# Tuning a minibinder against a Plantibacter phosphopantetheinyl transferase domain

The starting design is an 80-residue minibinder that rests its second and fourth helices, plus nearby loops, against a 4'-phosphopantetheinyl transferase domain-containing protein from Plantibacter.

Target sequence: MSRPSRHPQPTVRLLPWARADELDLDGTADRLDEAARDRLEASSEAGARRFLFGRALLVCTVAETVGADARRVTVTARCPDCGLAHGRPQVRVDGVIVHASVSHTGGASVVALSVSNPVGVDVERLDAARFGGVEAVALSPAERERWLRLPERRRLRSLAEHWTAKEAVTKALGTGLTTDPATIGLTGYIGRAGGTVAEIAGRRFVVDHPTLAPDTVVATALLLP

Starting binder: MKKLTEEQVQELFKIISQADSPSDLLLGLVRFVEENGFDKEQVKEIFEEVKDYVKSDPGYPDFSDKEIDGIKKRAQKVIK

Helix 2 supplies most of the interface. Its Leu26 and Leu27 meet target Trp163, its Ser23 hydrogen-bonds to target Glu167, and its Asp24 pairs with target Arg130. Helix 4 covers target Val137 and Leu177. All structures and binding outcomes here are computer predictions, with nothing measured. Each design is built on the best so far, the current lead, and compared with it.

## Helix 2 and the loop beside it

The first design changes Leu27 to Val, Val30 to Ser and Arg31 to Tyr. Leu27 lies against target Glu124, Val134 and Trp163, Val30 against target Gly133, and Arg31 against target Ala129 and Arg130. Predicted affinity is much lower, and no reliable pose emerges. Shrinking two hydrophobic side chains probably weakens the helix's contact face, though the mutations are not separated.

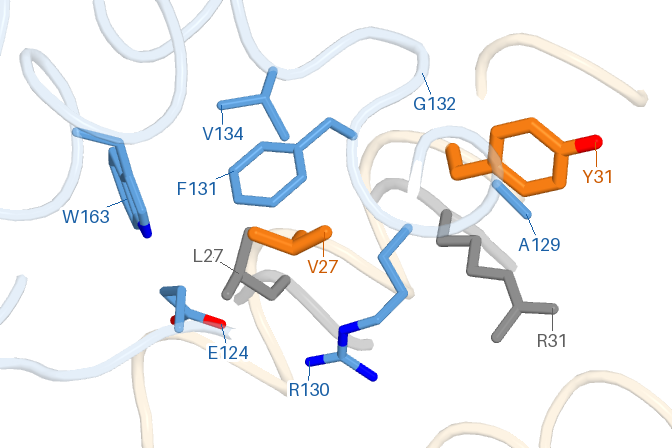
Leu27 to Val and Arg31 to Tyr near target Ala129, Val134 and Trp163, with old side chains gray, new ones orange and target residues blue. Each close-up shows one of several predicted models, with close polar atoms joined by dashes; the text counts only contacts that most of the models share.

The next design combines Arg31 to Tyr with Asp62 to Leu and Lys77 to Ile. Arg31 hydrogen-bonds to the backbone of target Ala129, Asp62 touches target His86, and Lys77 grazes target Ala136 and Val137. The set is computed to be favorable and becomes the current lead. Tyr31 lies on target Ala129 and Gly132, Leu62 keeps a backbone hydrogen bond to target His86, and Ile77 settles onto the pair that lysine grazed. Binder Tyr60 also gains contact with target Asp38, Arg39 and Leu84. Added nonpolar contact may explain the gain.

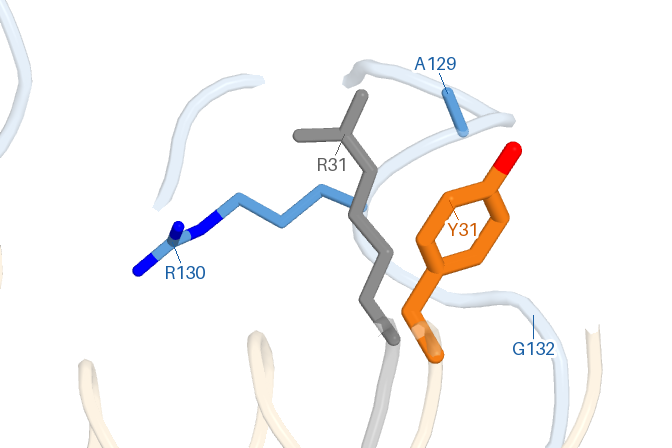
Arg31 to Tyr beside target Ala129, Arg130 and Gly132.

Ser23 to Arg comes with Lys66 to Ala, replacing a hydrogen bond partner of target Glu167 and a salt bridge partner of target Asp81, respectively. The pair is computed to be strongly unfavorable. The binder cannot be placed with confidence, so crowding at position 23 and the missing lysine charge are only possible explanations.

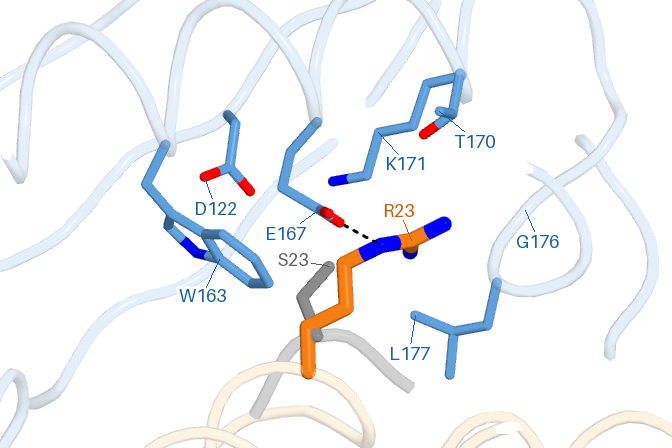
Ser23 to Arg near target Trp163, Glu167 and Lys171.

## The rim of the two helices

Another design changes Glu34 to Asn, Gly59 to Leu and Ile71 to Trp. Glu34 touches target Gly133, Gly59 hardly reaches target Ala42, and Ile71 rests on target Leu177. Predicted affinity comes out far lower. Each new residue keeps its partner, and Asn34 adds target Gly132, but binder Tyr60 loses target Asp38, Arg39 and Leu84. Added bulk may shift its loop.

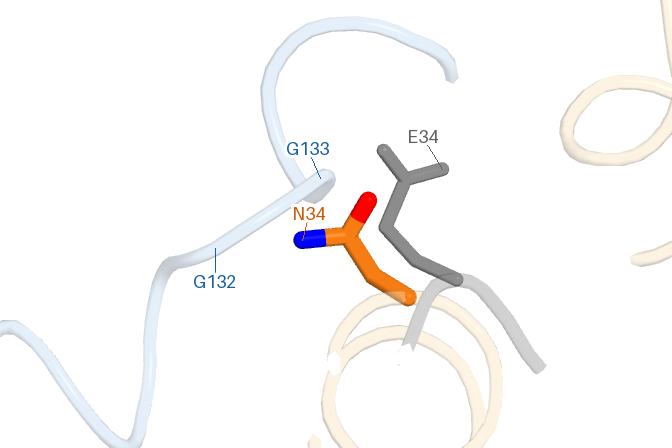
Glu34 to Asn beside target Gly132 and Gly133.

Glu34 to His is paired with Ile77 to Lys, which restores the original residue where isoleucine touches target Ala136 and Val137. Glu34 again starts on target Gly133. Predicted affinity is higher, and both mutations are kept. His34 spans target Gly132 and Gly133, while Lys77 now forms a salt bridge with target Asp180. A ring over exposed glycine backbone and a complementary charge could each contribute.

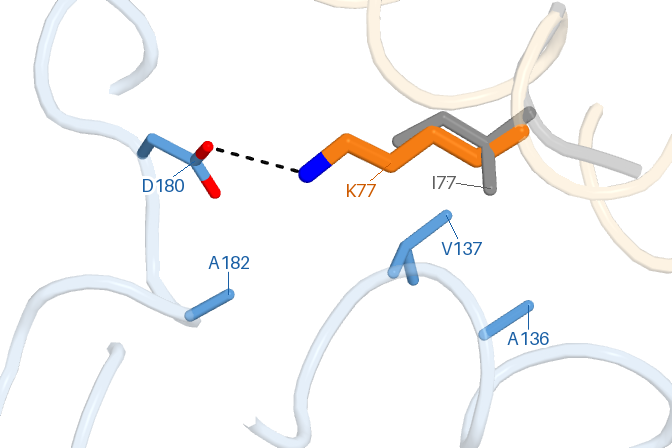
Ile77 to Lys near target Ala136, Val137 and Asp180.

Next come Asp24 to Ala, Ser64 to Ala, Glu67 to Met and Lys77 to His. Asp24 and Lys77 form salt bridges with target Arg130 and Asp180, while Ser64 skims target Asp81 and Glu67 skims target His86 and Leu177. This design is computed to be very unfavorable and has no dependable pose. Removing both bridging charges is a plausible cause.

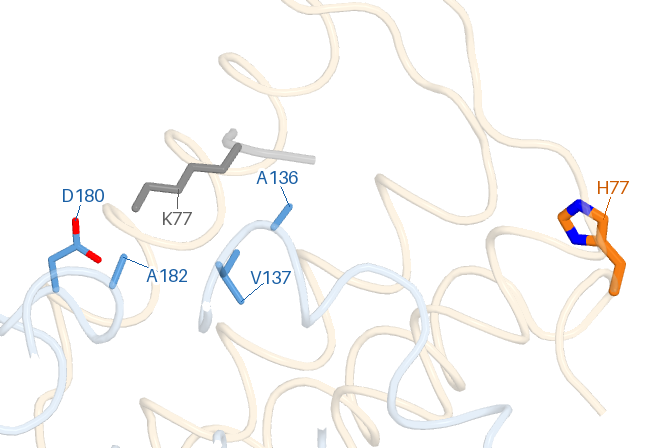
Lys77 to His, laid onto the earlier design's pose, near target Ala136, Val137 and Asp180.

## Around target Trp163 and Arg130

One design changes Asp20 to Tyr, Leu26 to Arg and Leu62 to Lys. Asp20 pairs with target Arg50, Leu26 sits on target Trp163, and the Leu62 backbone bonds to target His86. Predicted affinity is much lower. Tyr20 adds target Trp17 and His104, and Arg26 forms a salt bridge with target Glu167, but the backbone bond at position 62 disappears and binder Val30 and Tyr60 lose contacts. Burying a charge at position 26 may cost more than the bridge repays.

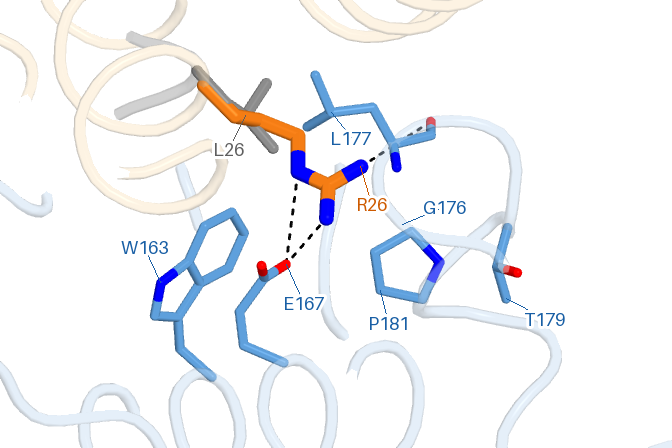
Leu26 to Arg among target Trp163, Glu167 and Leu177.

Leu26 to Lys, made alone, replaces the same leucine on target Trp163. It too is computed to be strongly unfavorable. Lys26 still touches the tryptophan and pairs with target Glu167, yet binder Pro22, Val30 and Tyr60 lose target Leu177, Gly133 and Asp38, respectively. Both positively charged replacements suggest that this site prefers a hydrophobic side chain, even with an acid within reach.

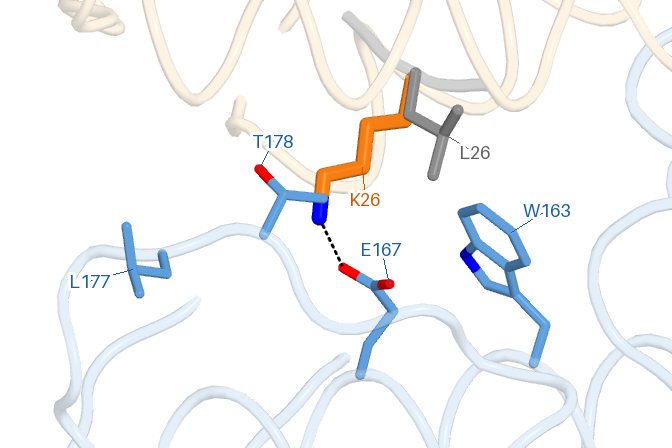
Leu26 to Lys beside target Trp163 and Glu167.

Leu27 to Phe comes with Phe63 to Ile. Leu27 nestles among target Glu124, Arg130, Phe131, Val134 and Trp163, whereas Phe63 has no consistent target contact. The result is a far lower predicted affinity. Phe27 keeps those neighbors except the glutamate, Ile63 only brushes the target, and binder Val30 and Tyr60 lose contacts. The ring may be too bulky at position 27, or Phe63 may support the binder's loop from within.

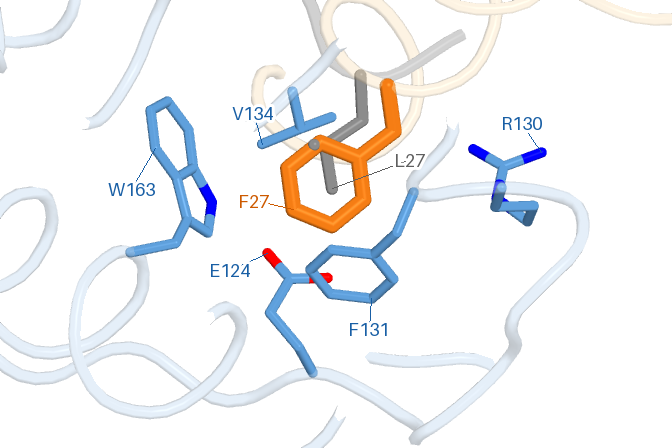
Leu27 to Phe among target Arg130, Phe131, Val134 and Trp163.

The following design has Asp24 to Asn, Tyr31 to Glu, Leu62 to Phe and Phe63 to Leu. Beforehand, Asp24 pairs with target Arg130, Tyr31 covers target Ala129 and Gly132, Leu62 bonds to target His86, and Phe63 has no regular partner. Predicted affinity is lower. Asn24 has a backbone hydrogen bond in place of the salt bridge, and Glu31 makes only faint contact. Phe62 reaches target Arg39, while binder Tyr60 loses that residue along with target Asp38 and Ala42. These losses probably outweigh the additions.

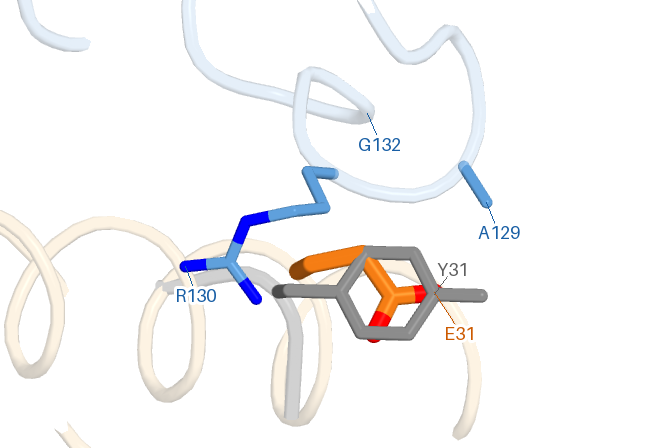
Tyr31 to Glu near target Ala129, Arg130 and Gly132.

## Helix 4 and the loop leading into it

Gly70 to Ala is a single mutation at a helix 4 position with no stable target contact. It is computed to be favorable and joins the current lead. The new methyl group touches target Leu177, as binder Glu67 now does too. Alanine likely fills a small gap, and it also generally stabilizes a helix better than glycine.

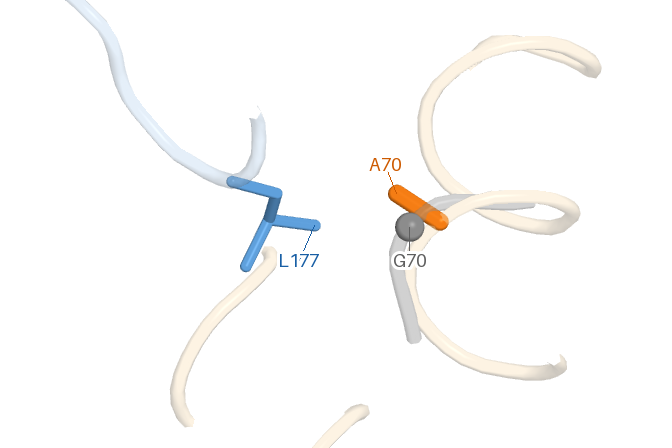
Gly70 to Ala beside target Leu177.

Pro61 to Val and Glu67 to Tyr alter residues resting on target Leu84 and Leu177, respectively. Together they give a lower predicted affinity. Both contacts persist, but binder Leu62 loses its backbone hydrogen bond to target His86. Proline's rigidity may help hold the loop in position for that bond.

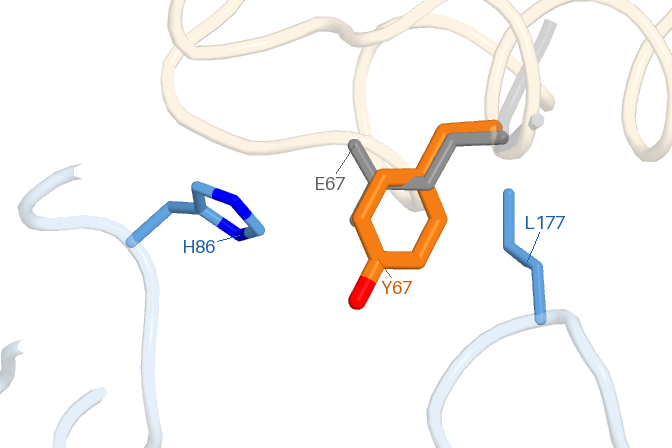
Glu67 to Tyr near target His86 and Leu177.

## Around target Val137

Val30 to Ile is combined with Lys55 to Ala, Tyr60 to His and Phe63 to Ile. Val30 touches target Gly133, Val134 and Val137. Tyr60 lies among target Arg39, Ala42, Ser43 and Leu84 and bonds to the backbone of target Ala85, while Lys55 and Phe63 lack steady partners. The combination is computed to be unfavorable. His60 makes no lasting contact, Ile30 misses target Val137, and binder Ala70 leaves target Leu177. Losing the tyrosine's interactions seems the likeliest cause.

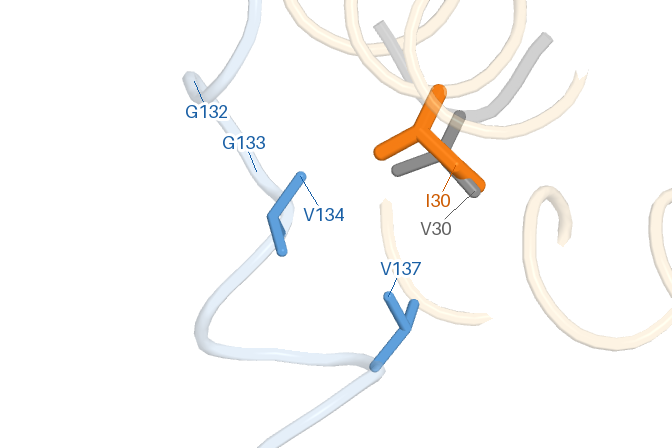
Val30 to Ile near target Gly133, Val134 and Val137.

Val30 to Ile also appears with Lys3 to Arg, Asp20 to Met and Arg74 to Asn. Val30 starts with the same neighbors, Lys3 has no steady contact, and Asp20 pairs with target Arg50. Arg74 touches target Val137 and bonds to the backbone of target Leu177 and Thr179. Predicted affinity is higher, and all four are carried forward. Met20 spreads across target Trp17, Arg50, His104 and Thr105, and Ile30 adds target Trp163. Asn74 gives up the backbone bonds, but binder Lys77 gains one to target Val137. Broader hydrophobic contact may be responsible, though no mutation can be credited alone.

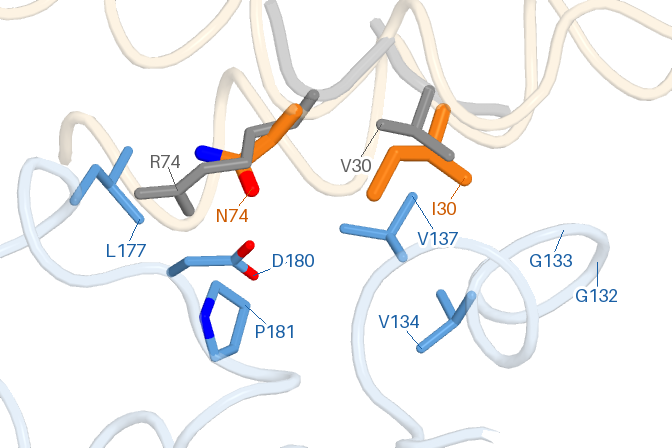
Val30 to Ile and Arg74 to Asn near target Val134, Val137 and Leu177.

## Polar contacts around target His86 and Glu167

Leu62 to Glu, Lys66 to Glu and Lys77 to Arg are made together. The Leu62 backbone bonds to target His86, and the lysines pair with target Asp81 and Asp180, respectively. This set is computed to be unfavorable. Arg77 reproduces the lysine's contacts, but Glu62 loses the backbone bond, Glu66 loses the salt bridge, and binder Met20 and Tyr60 shed contacts. Repulsion between the new acids and target Asp81 is a reasonable guess.

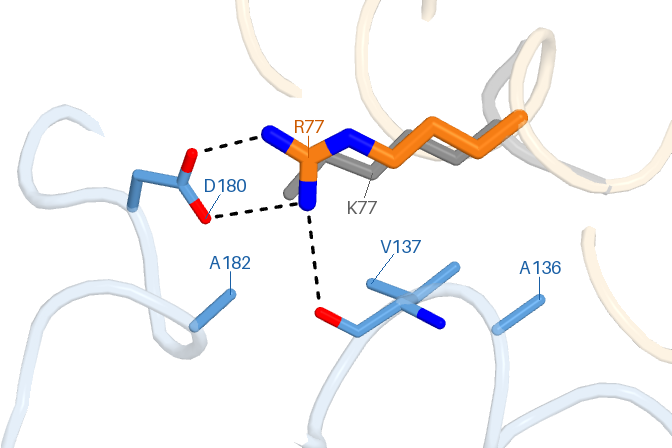
Lys77 to Arg beside target Val137 and Asp180.

Pro22 to Lys accompanies Ser23 to Arg. Pro22 grazes target Leu177, and Ser23 hydrogen-bonds to target Glu167. Predicted affinity is much lower. Lys22 bonds to target His86, and Arg23 pairs with target Glu167 but sits near the positive charge of target Lys171. Binder Met20, Leu26 and Tyr60 all lose contacts. Both Arg23 designs are consistent with a site too tight for arginine, although neither tests it alone.

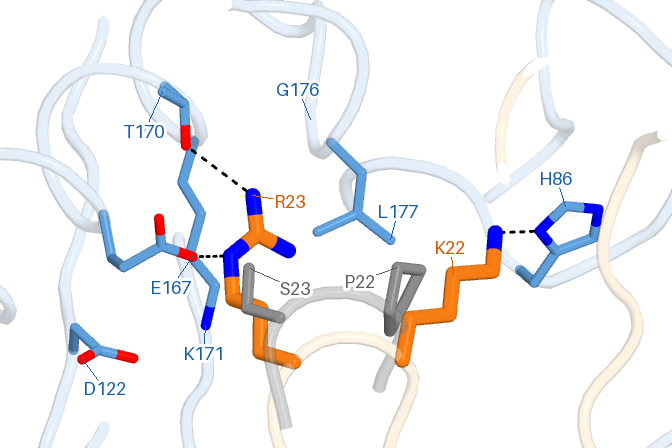
Ser23 to Arg and Pro22 to Lys near target His86, Glu167 and Lys171.

## What this target wants

The best design overall is the one that introduces Arg3, Met20, Ile30 and Asn74, while inheriting Tyr31, His34, Leu62 and Ala70. Its predicted affinity is far higher than the starting design's, and its interface is modelled with confidence.

Final binder: MKRLTEEQVQELFKIISQAMSPSDLLLGLIYFVHENGFDKEQVKEIFEEVKDYVKSDPGYPLFSDKEIDAIKKNAQKVIK

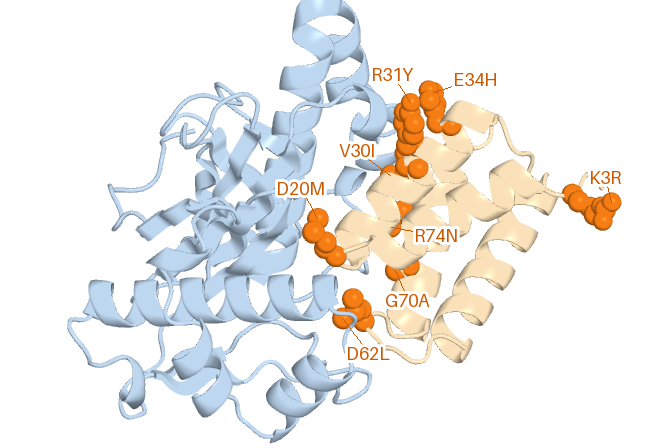
The final complex, with the target pale blue, the binder pale orange and side chains that differ from the start as orange spheres.

The predictions favor an aliphatic center on helix 2, with binder Leu26, Leu27 and Ile30 around target Trp163. Flanking it are a flexible, nonpolar Met20, a small Ser23 bonding to target Glu167, and the rings of Tyr31 and His34 over target Gly132. On helix 4, alanine is preferred to glycine at position 70, where it joins Ile71 against target Leu177.

The favored designs also keep binder Asp24, Lys66 and Lys77 available for salt bridges, with the final one pairing them with target Arg130, Asp81 and Asp180, although an earlier lead manages with Ile77. In the loop, the predictions favor Tyr60 seated near target Arg39 and Leu84, Pro61 beside it, and a backbone bond from position 62 to target His86. Many unfavorable designs lose Tyr60 contacts, even when their mutations lie elsewhere.

The clearest thing to avoid is a positive charge at binder position 26. Combined mutations also argue, less directly, against arginine at 23, resizing Leu27, replacing Tyr60 or Phe63, and acids at 62 and 66. Here a new salt bridge is not predicted to pay off when it comes at the expense of existing packing.